# Designing a minibinder for the gliding motility lipoprotein GldH

The target is GldH from Chitinophagaceae: MKLLQRSYSALLFSSFVFSSFVWLSSCSSLDAFEKNAEIPKHEWFYNYQPEVKFAITDTVSAYNVFVTLRHTDAYAYKNIWIYLSTRQPGDTAFQKERFELTLQDQEGKWIGTGMSDIFEVRYPLFNKIRFKKAGEYSIRLQQTMRDNPLLHIMNAGIRIEKVKS

The starting minibinder is: MAKLYIEFNPGDSDDFLYLRLNDDGKTVTIGPPDPEDRDLKDAVVVSLEDAEVDVDQSPAEAIRQLAERLGLSPPKN

Modelled complex:
Amino acid sequence: MKLLQRSYSALLFSSFVFSSFVWLSSCSSLDAFEKNAEIPKHEWFYNYQPEVKFAITDTVSAYNVFVTLRHTDAYAYKNIWIYLSTRQPGDTAFQKERFELTLQDQEGKWIGTGMSDIFEVRYPLFNKIRFKKAGEYSIRLQQTMRDNPLLHIMNAGIRIEKVKS
Amino acid sequence: MAKLYIEFNPGDSDDFLYLRLNDDGKTVTIGPPDPEDRDLKDAVVVSLEDAEVDVDQSPAEAIRQLAERLGLSPPKN
Repeated sequence: MKLLQRSYSALLFSSFVFSSFVWLSSCSSLDAFEKNAEIPKHEWFYNYQPEVKFAITDTVSAYNVFVTLRHTDAYAYKNIWIYLSTRQPGDTAFQKERFELTLQDQEGKWIGTGMSDIFEVRYPLFNKIRFKKAGEYSIRLQQTMRDNPLLHIMNAGIRIEKVKS
Repeated sequence: MAKLYIEFNPGDSDDFLYLRLNDDGKTVTIGPPDPEDRDLKDAVVVSLEDAEVDVDQSPAEAIRQLAERLGLSPPKN
């Protein structure tokens, strides 16, 4: 009698603990990465190249990749030219790519979201791409406008999010 | 969508060419940069499909494969 009661109690406790672990595991889902670097004094020099690192473990799912920017309404240009220097897992060399981002719409209004004098932008670089290698990626951002420093950029960064469904 | 440009040298030349993926996602514009406007001047348009480039890879990888097929090299700098 008492040995059977102990056995049932141990089995019920183990089932409850096991069920709790399953629920905790199912609540953890990391679908996005975002890292923003501050631009000191909002003066972006050519030699200030903030580096963002992220890990990829899923080489099957598609991702959307963005440059993130914060800028003031005093930013002097309608566009921004940037280099992205990317190193894939296992590589020693960076590969450099240049992007033009258009920050104003056809009516000359800032496309970013925000209030007052500050605008935040998630600018799409790539839609629905796959990362062929698992591991750590590094990306350096460099402004390549004709101004050094480039004024009124507050932050620059990278956002990567898994495409759902 | 940002406009993607990748720099290459033709053969053993020190000259730079930009390869820009066009908004259609299927063609690449090739030419030297206009130093005043940073746009492509005297450009040639190439189809990725006609060049037998694998379209299942990222846009950057597709441009690099096209450059390989055209005999363009990454810049040495």

All structures and binding outcomes here are computational predictions, and none comes from an experiment.

## The strands, the helix and the N-terminus

With lysine 3 to glutamate and tyrosine 18 to leucine, the binder's predicted association with the target deteriorates sharply from the starting design, our first reference. Originally, Lys3 in the first strand hydrogen-bonds backbone to backbone with target Glu100, while Tyr18 in the second rests against and hydrogen-bonds to target Arg98. The variant has no reliable bound structure. Repulsion from Glu100 or loss of the tyrosine hydroxyl could be responsible.

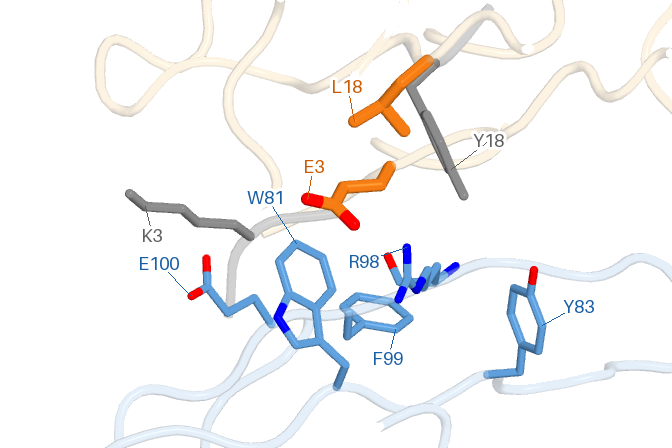
Lysine 3 to glutamate and tyrosine 18 to leucine, overlaid on the reference pose near Arg98 and Glu100, with old side chains gray, new ones orange and target residues blue. Throughout, dashed lines are the polar contacts of just the one model drawn; the description keeps to bonds found in a majority of the models.

For binding to the target, alanine 60 to tyrosine is predicted to be very harmful. Ala60, in the binder's helix, only grazes target Glu97, and the tyrosine variant cannot be placed with confidence. There may be too little room for an aromatic ring.

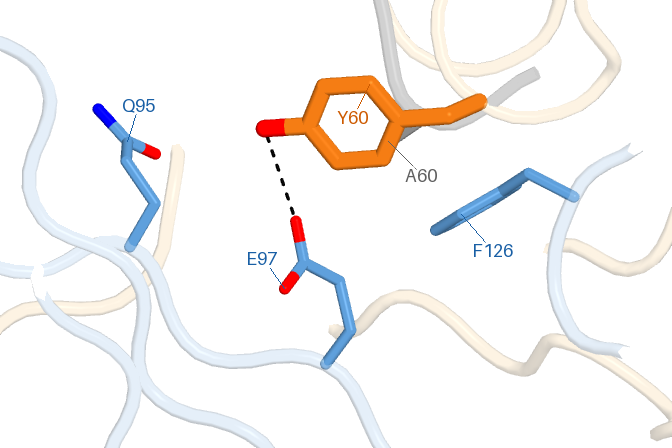
Alanine 60 to tyrosine, near target Gln95, Glu97 and Phe126.

Applied together, methionine 1 to serine and alanine 2 to glutamine are predicted to be highly detrimental. The binder's Met1 lies along target Pro124, Leu125, Phe126 and Asn127. Its neighbor Ala2 nestles against target Phe99, Leu101, Tyr123 and Leu125, and makes a backbone hydrogen bond with Pro124. No convincing complex remains, perhaps because polar side chains suit this largely hydrophobic patch poorly.

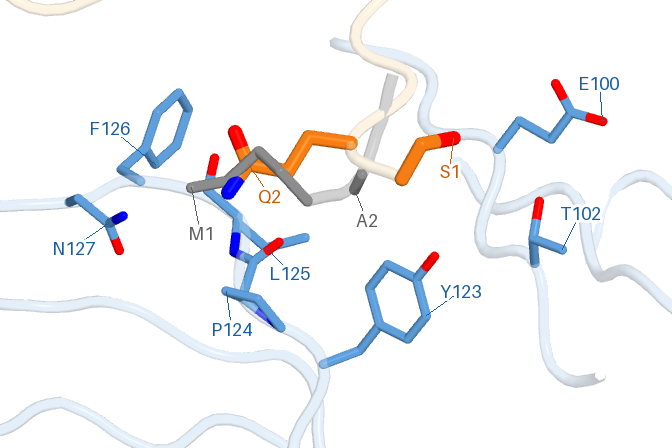
Methionine 1 to serine and alanine 2 to glutamine, overlaid on the reference pose beside target Tyr123 through Asn127.

With glutamate 61 to aspartate, predicted association improves, and this variant becomes the reference. In the binder's helix, Glu61 both leans on target Lys132 and forms a salt bridge with it. Aspartate keeps only the salt bridge, while binder Arg64 gains close contact with target Glu97. The shorter acid may let the helix settle more comfortably.

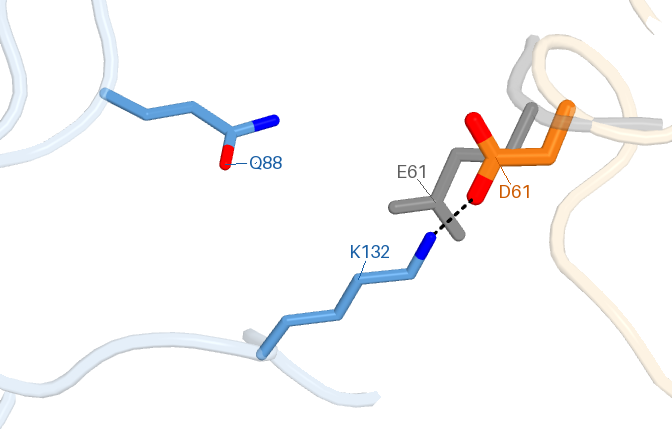
Glutamate 61 to aspartate, with target Gln88 and Lys132.

For binding, methionine 1 to aspartate is predicted to be very harmful. Where the N-terminal methionine rests on target Pro124, Leu125 and Asn127, aspartate merely brushes Glu100, Tyr123 and Pro124. Binder Ala2 also loses its contact with target Leu101 and its backbone bond to Pro124, suggesting that methionine helps hold its neighbor in place.

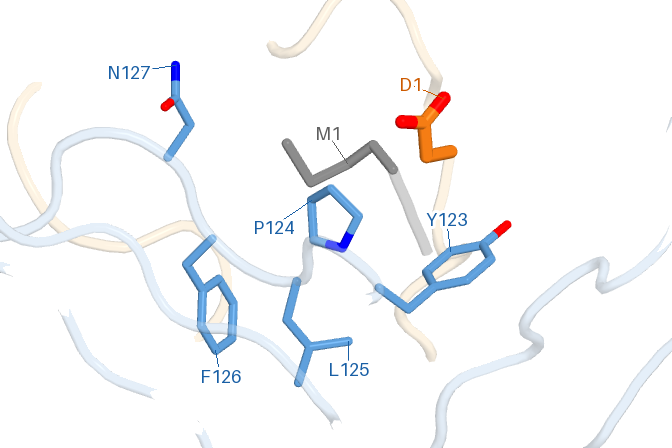
Methionine 1 to aspartate, beside target Tyr123 through Asn127.

## The first strand and nearby loops

Applied to this binder, asparagine 9 to tyrosine is predicted to be neutral, so the reference stays. Neither side chain at this first-strand position engages the target consistently. Binder Glu7 loses its hydrogen bond and packing with target Tyr83, which suggests that this interaction is dispensable.

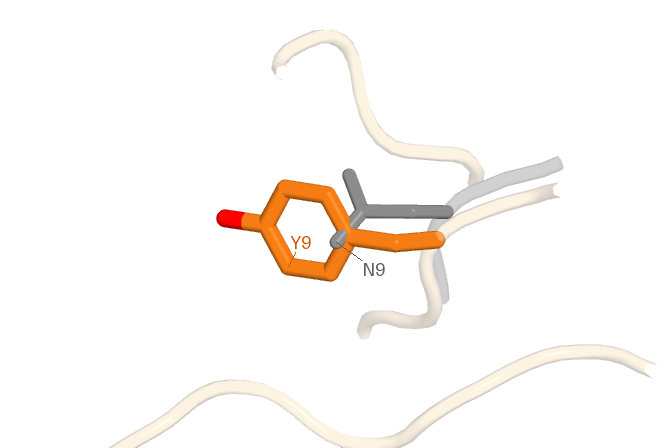
Asparagine 9 to tyrosine, with no target residue close enough to draw.

With leucine 4 to alanine, predicted association deteriorates badly. From the binder's first strand, Leu4 fits against target Glu97, Phe99 and Phe126. Alanine yields no dependable binding arrangement, probably because a methyl group cannot fill the space beside the aromatic rings.

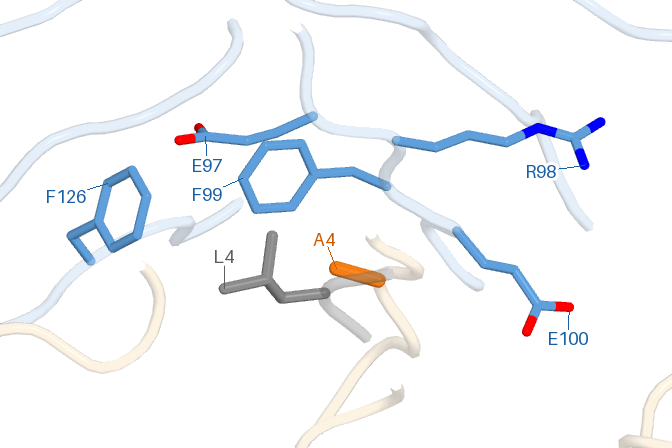
Leucine 4 to alanine, overlaid on the reference pose near target Glu97, Phe99 and Phe126.

For binding, proline 10 to asparagine together with glutamate 68 to alanine is predicted to be beneficial, and both join Asp61 in the new reference. Binder position 10 is in a loop and position 68 in the helix, and neither has lasting contact with the target before or after. The contacts do not explain the gain, and neither mutation can be credited alone.

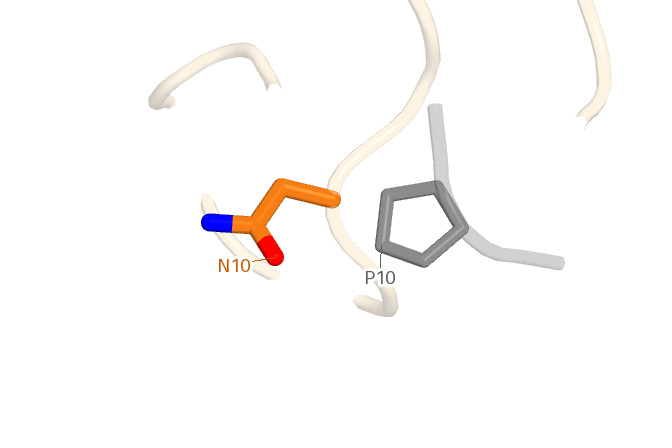
Proline 10 to asparagine, with the old binder overlaid on the new pose and no target residue close enough to draw.

Applied to the new reference, leucine 4 to arginine is predicted to be highly detrimental. Leucine's fit against target Glu97, Phe99 and Phe126 gives way to an uncertain placement of the binder. Arginine could in principle pair with Glu97, but the phenylalanines likely make poor surroundings for its charge.

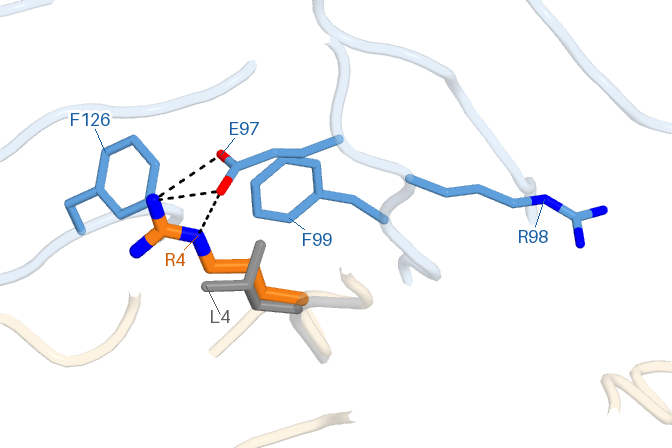
Leucine 4 to arginine, near target Glu97, Phe99 and Phe126.

With methionine 1 to aspartate, now on the updated reference, predicted association deteriorates. Methionine's contacts along target Pro124 to Asn127 shrink to a glancing touch on Tyr123, and binder Ala2 again lets go of target Leu101 and Pro124. Binder Ala60 gains contact with target Glu97, while binder Glu7 stops resting on Tyr83. A short, charged side chain appears unable to cover this surface.

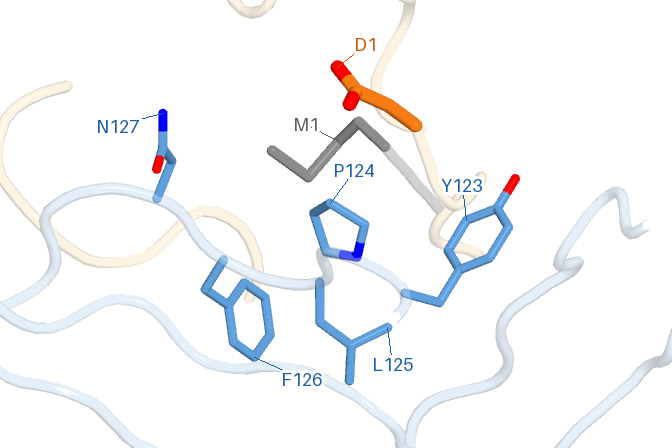
Methionine 1 to aspartate in the updated reference, beside target Tyr123 through Asn127.

## Around the helix

For binding, glutamine 57 to leucine is predicted to be harmful. Gln57, in the loop before the binder's helix, lightly touches target Lys132, whereas leucine finds no steady partner. Nearby, binder Asp56 gains a backbone hydrogen bond to Lys132, and binder Pro59 and Ala60 settle against target Ile129 and Glu97, respectively. However, the binder loses Asp61's salt bridge to Lys132 and Glu7's packing on target Tyr83. The lost salt bridge may outweigh the new contacts.

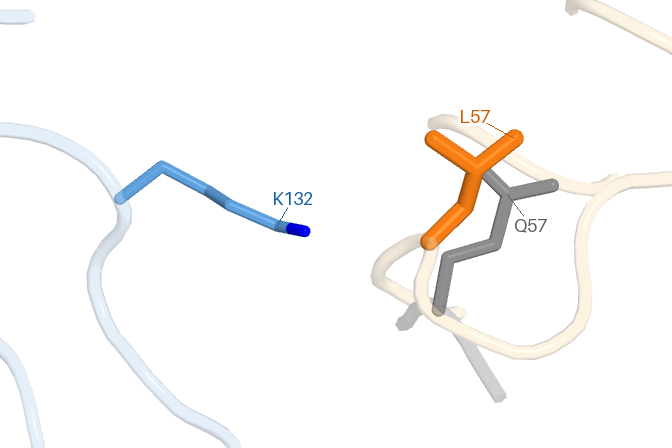
Glutamine 57 to leucine, near target Lys132.

Applied together, aspartate 37 to isoleucine and arginine 64 to histidine are predicted to be severely detrimental. Asp37 sits in a binder loop without regular target contact. Arg64 reaches from the helix to lie against target Gln95 and Glu97, hydrogen-bond to the Lys96 backbone and form a salt bridge with Glu97. The variant has no trustworthy complex. Histidine, shorter and mostly uncharged, is the likelier cause, though this pair cannot establish that.

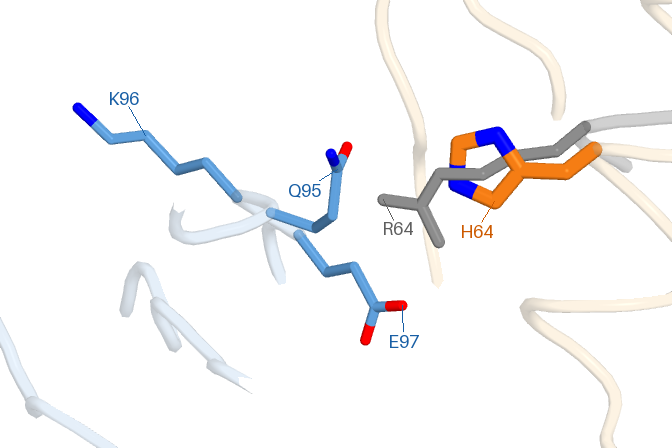
Arginine 64 to histidine, near target Gln95, Lys96 and Glu97.

## The strand pairing and its surroundings

With lysine 3 to valine and asparagine 77 to serine, predicted association deteriorates greatly. Valine preserves the first strand's backbone bond to target Glu100, while serine gives up the binder C-terminus's faint contact with target Lys96. Binder Glu36 gains a hydrogen bond to target Trp81, but binder Met1 and Glu7 lose their packing on target Asn127 and Tyr83, respectively. These modest shifts do not readily explain so large a drop.

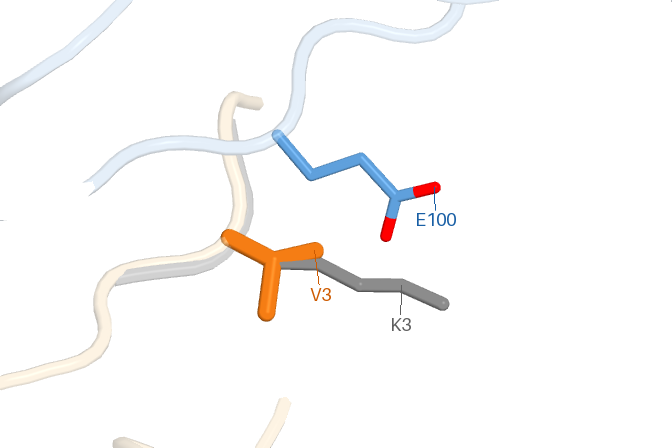
Lysine 3 to valine, beside target Glu100.

For binding, leucine 4 to lysine is predicted to be very harmful. The binder again loses a well-defined position, and with it the first strand's fit against target Glu97, Phe99 and Phe126. Taken with alanine and arginine, this suggests that the site needs both bulk and hydrophobicity.

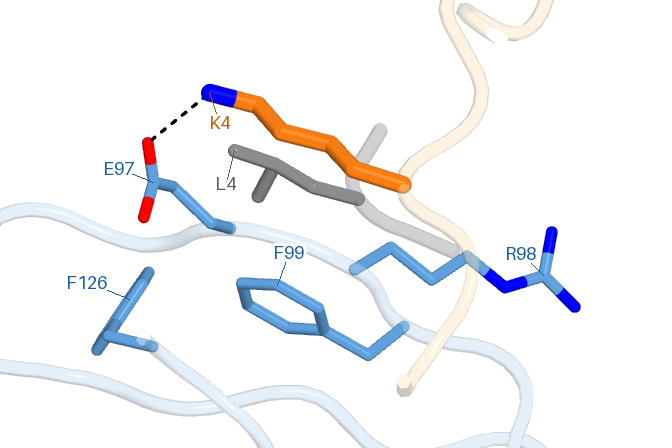
Leucine 4 to lysine, near target Glu97, Phe99 and Phe126.

Applied together, lysine 3 to alanine and phenylalanine 16 to leucine are predicted to be detrimental. The binder's backbone bond to target Glu100 survives, and position 16, in the second strand, has no persistent target contact either way. Every variant replacing Lys3 fares worse, so its positive charge near Glu100 may help, but each also carries another mutation that could be responsible.

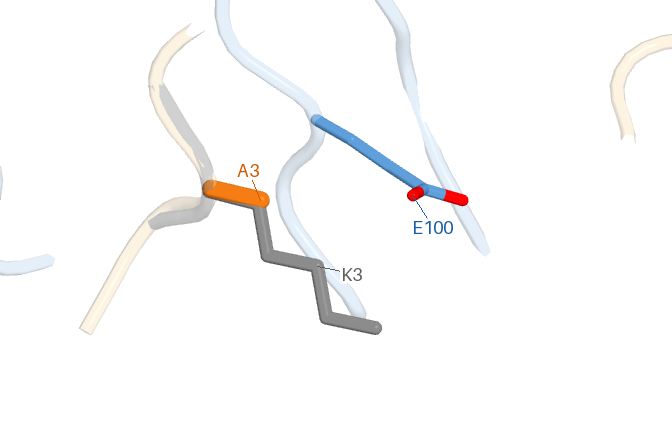
Lysine 3 to alanine, beside target Glu100.

With arginine 64 to serine, predicted association deteriorates sharply. Arginine links the binder's helix to target Gln95, Lys96 and Glu97, and with serine no credible complex emerges. This mutation isolates the position and fits the histidine result: both reach and positive charge seem to matter.

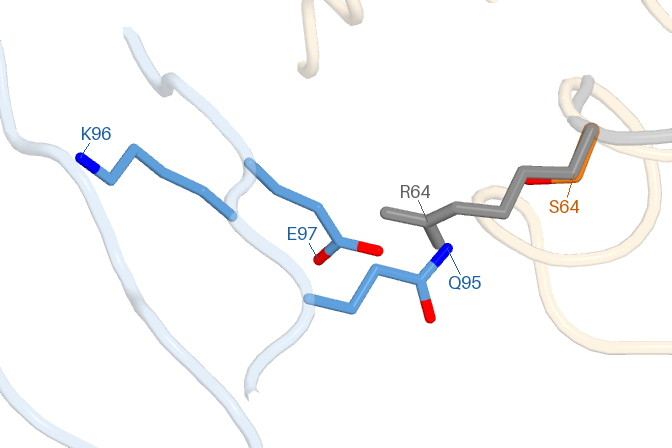
Arginine 64 to serine, near target Gln95, Lys96 and Glu97.

For binding, glycine 11 to proline is predicted to be beneficial, and it is carried forward. Neither residue, in the loop after the binder's first strand, holds a contact with the target. Proline may stiffen the loop in a useful shape, but the contacts offer no explanation.

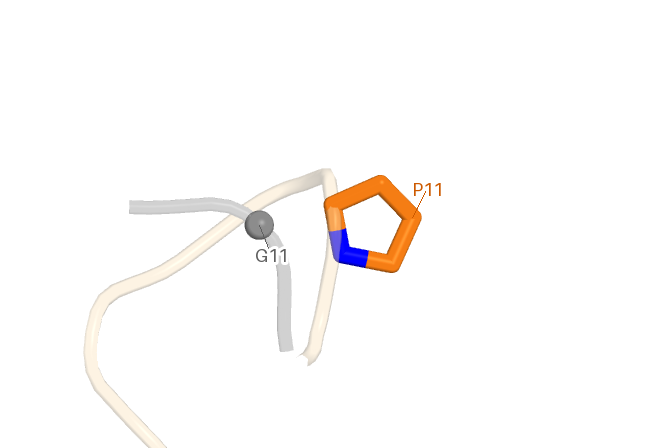
Glycine 11 to proline, with no target residue close enough to draw.

## What GldH wants from a binder

The best design combines proline 10 to asparagine, glycine 11 to proline, glutamate 61 to aspartate and glutamate 68 to alanine. It has a confidently modelled interface and is predicted to bind far better than the starting design.

Its sequence is: MAKLYIEFNNPDSDDFLYLRLNDDGKTVTIGPPDPEDRDLKDAVVVSLEDAEVDVDQSPADAIRQLAARLGLSPPKN

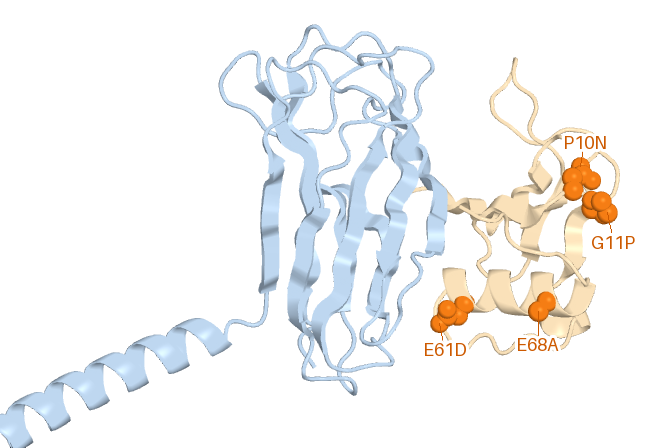
The final complex, with the target pale blue, the binder pale orange and side chains that differ from the start as orange spheres.

The predictions favor a binder strand that pairs with the target's backbone at Arg98 and Glu100, with hydrophobic side chains alongside. Binder Leu4 fits against target Phe99 and Phe126, and Met1 covers target Pro124 to Asn127 next to a small Ala2. Keeping the binder's Lys3 and Tyr18 is prudent, although neither is tested alone.

On the binder's helix, they favor complementary charges: a long, positive Arg64 for target Glu97, and aspartate over glutamate at position 61 for target Lys132. Away from the interface, Pro11 helps in the background containing Asn10 and Ala68.

They disfavor a negative charge at binder position 1, a small or positively charged residue at 4, leucine at 57, a bulky ring at 60 and a short replacement at 64.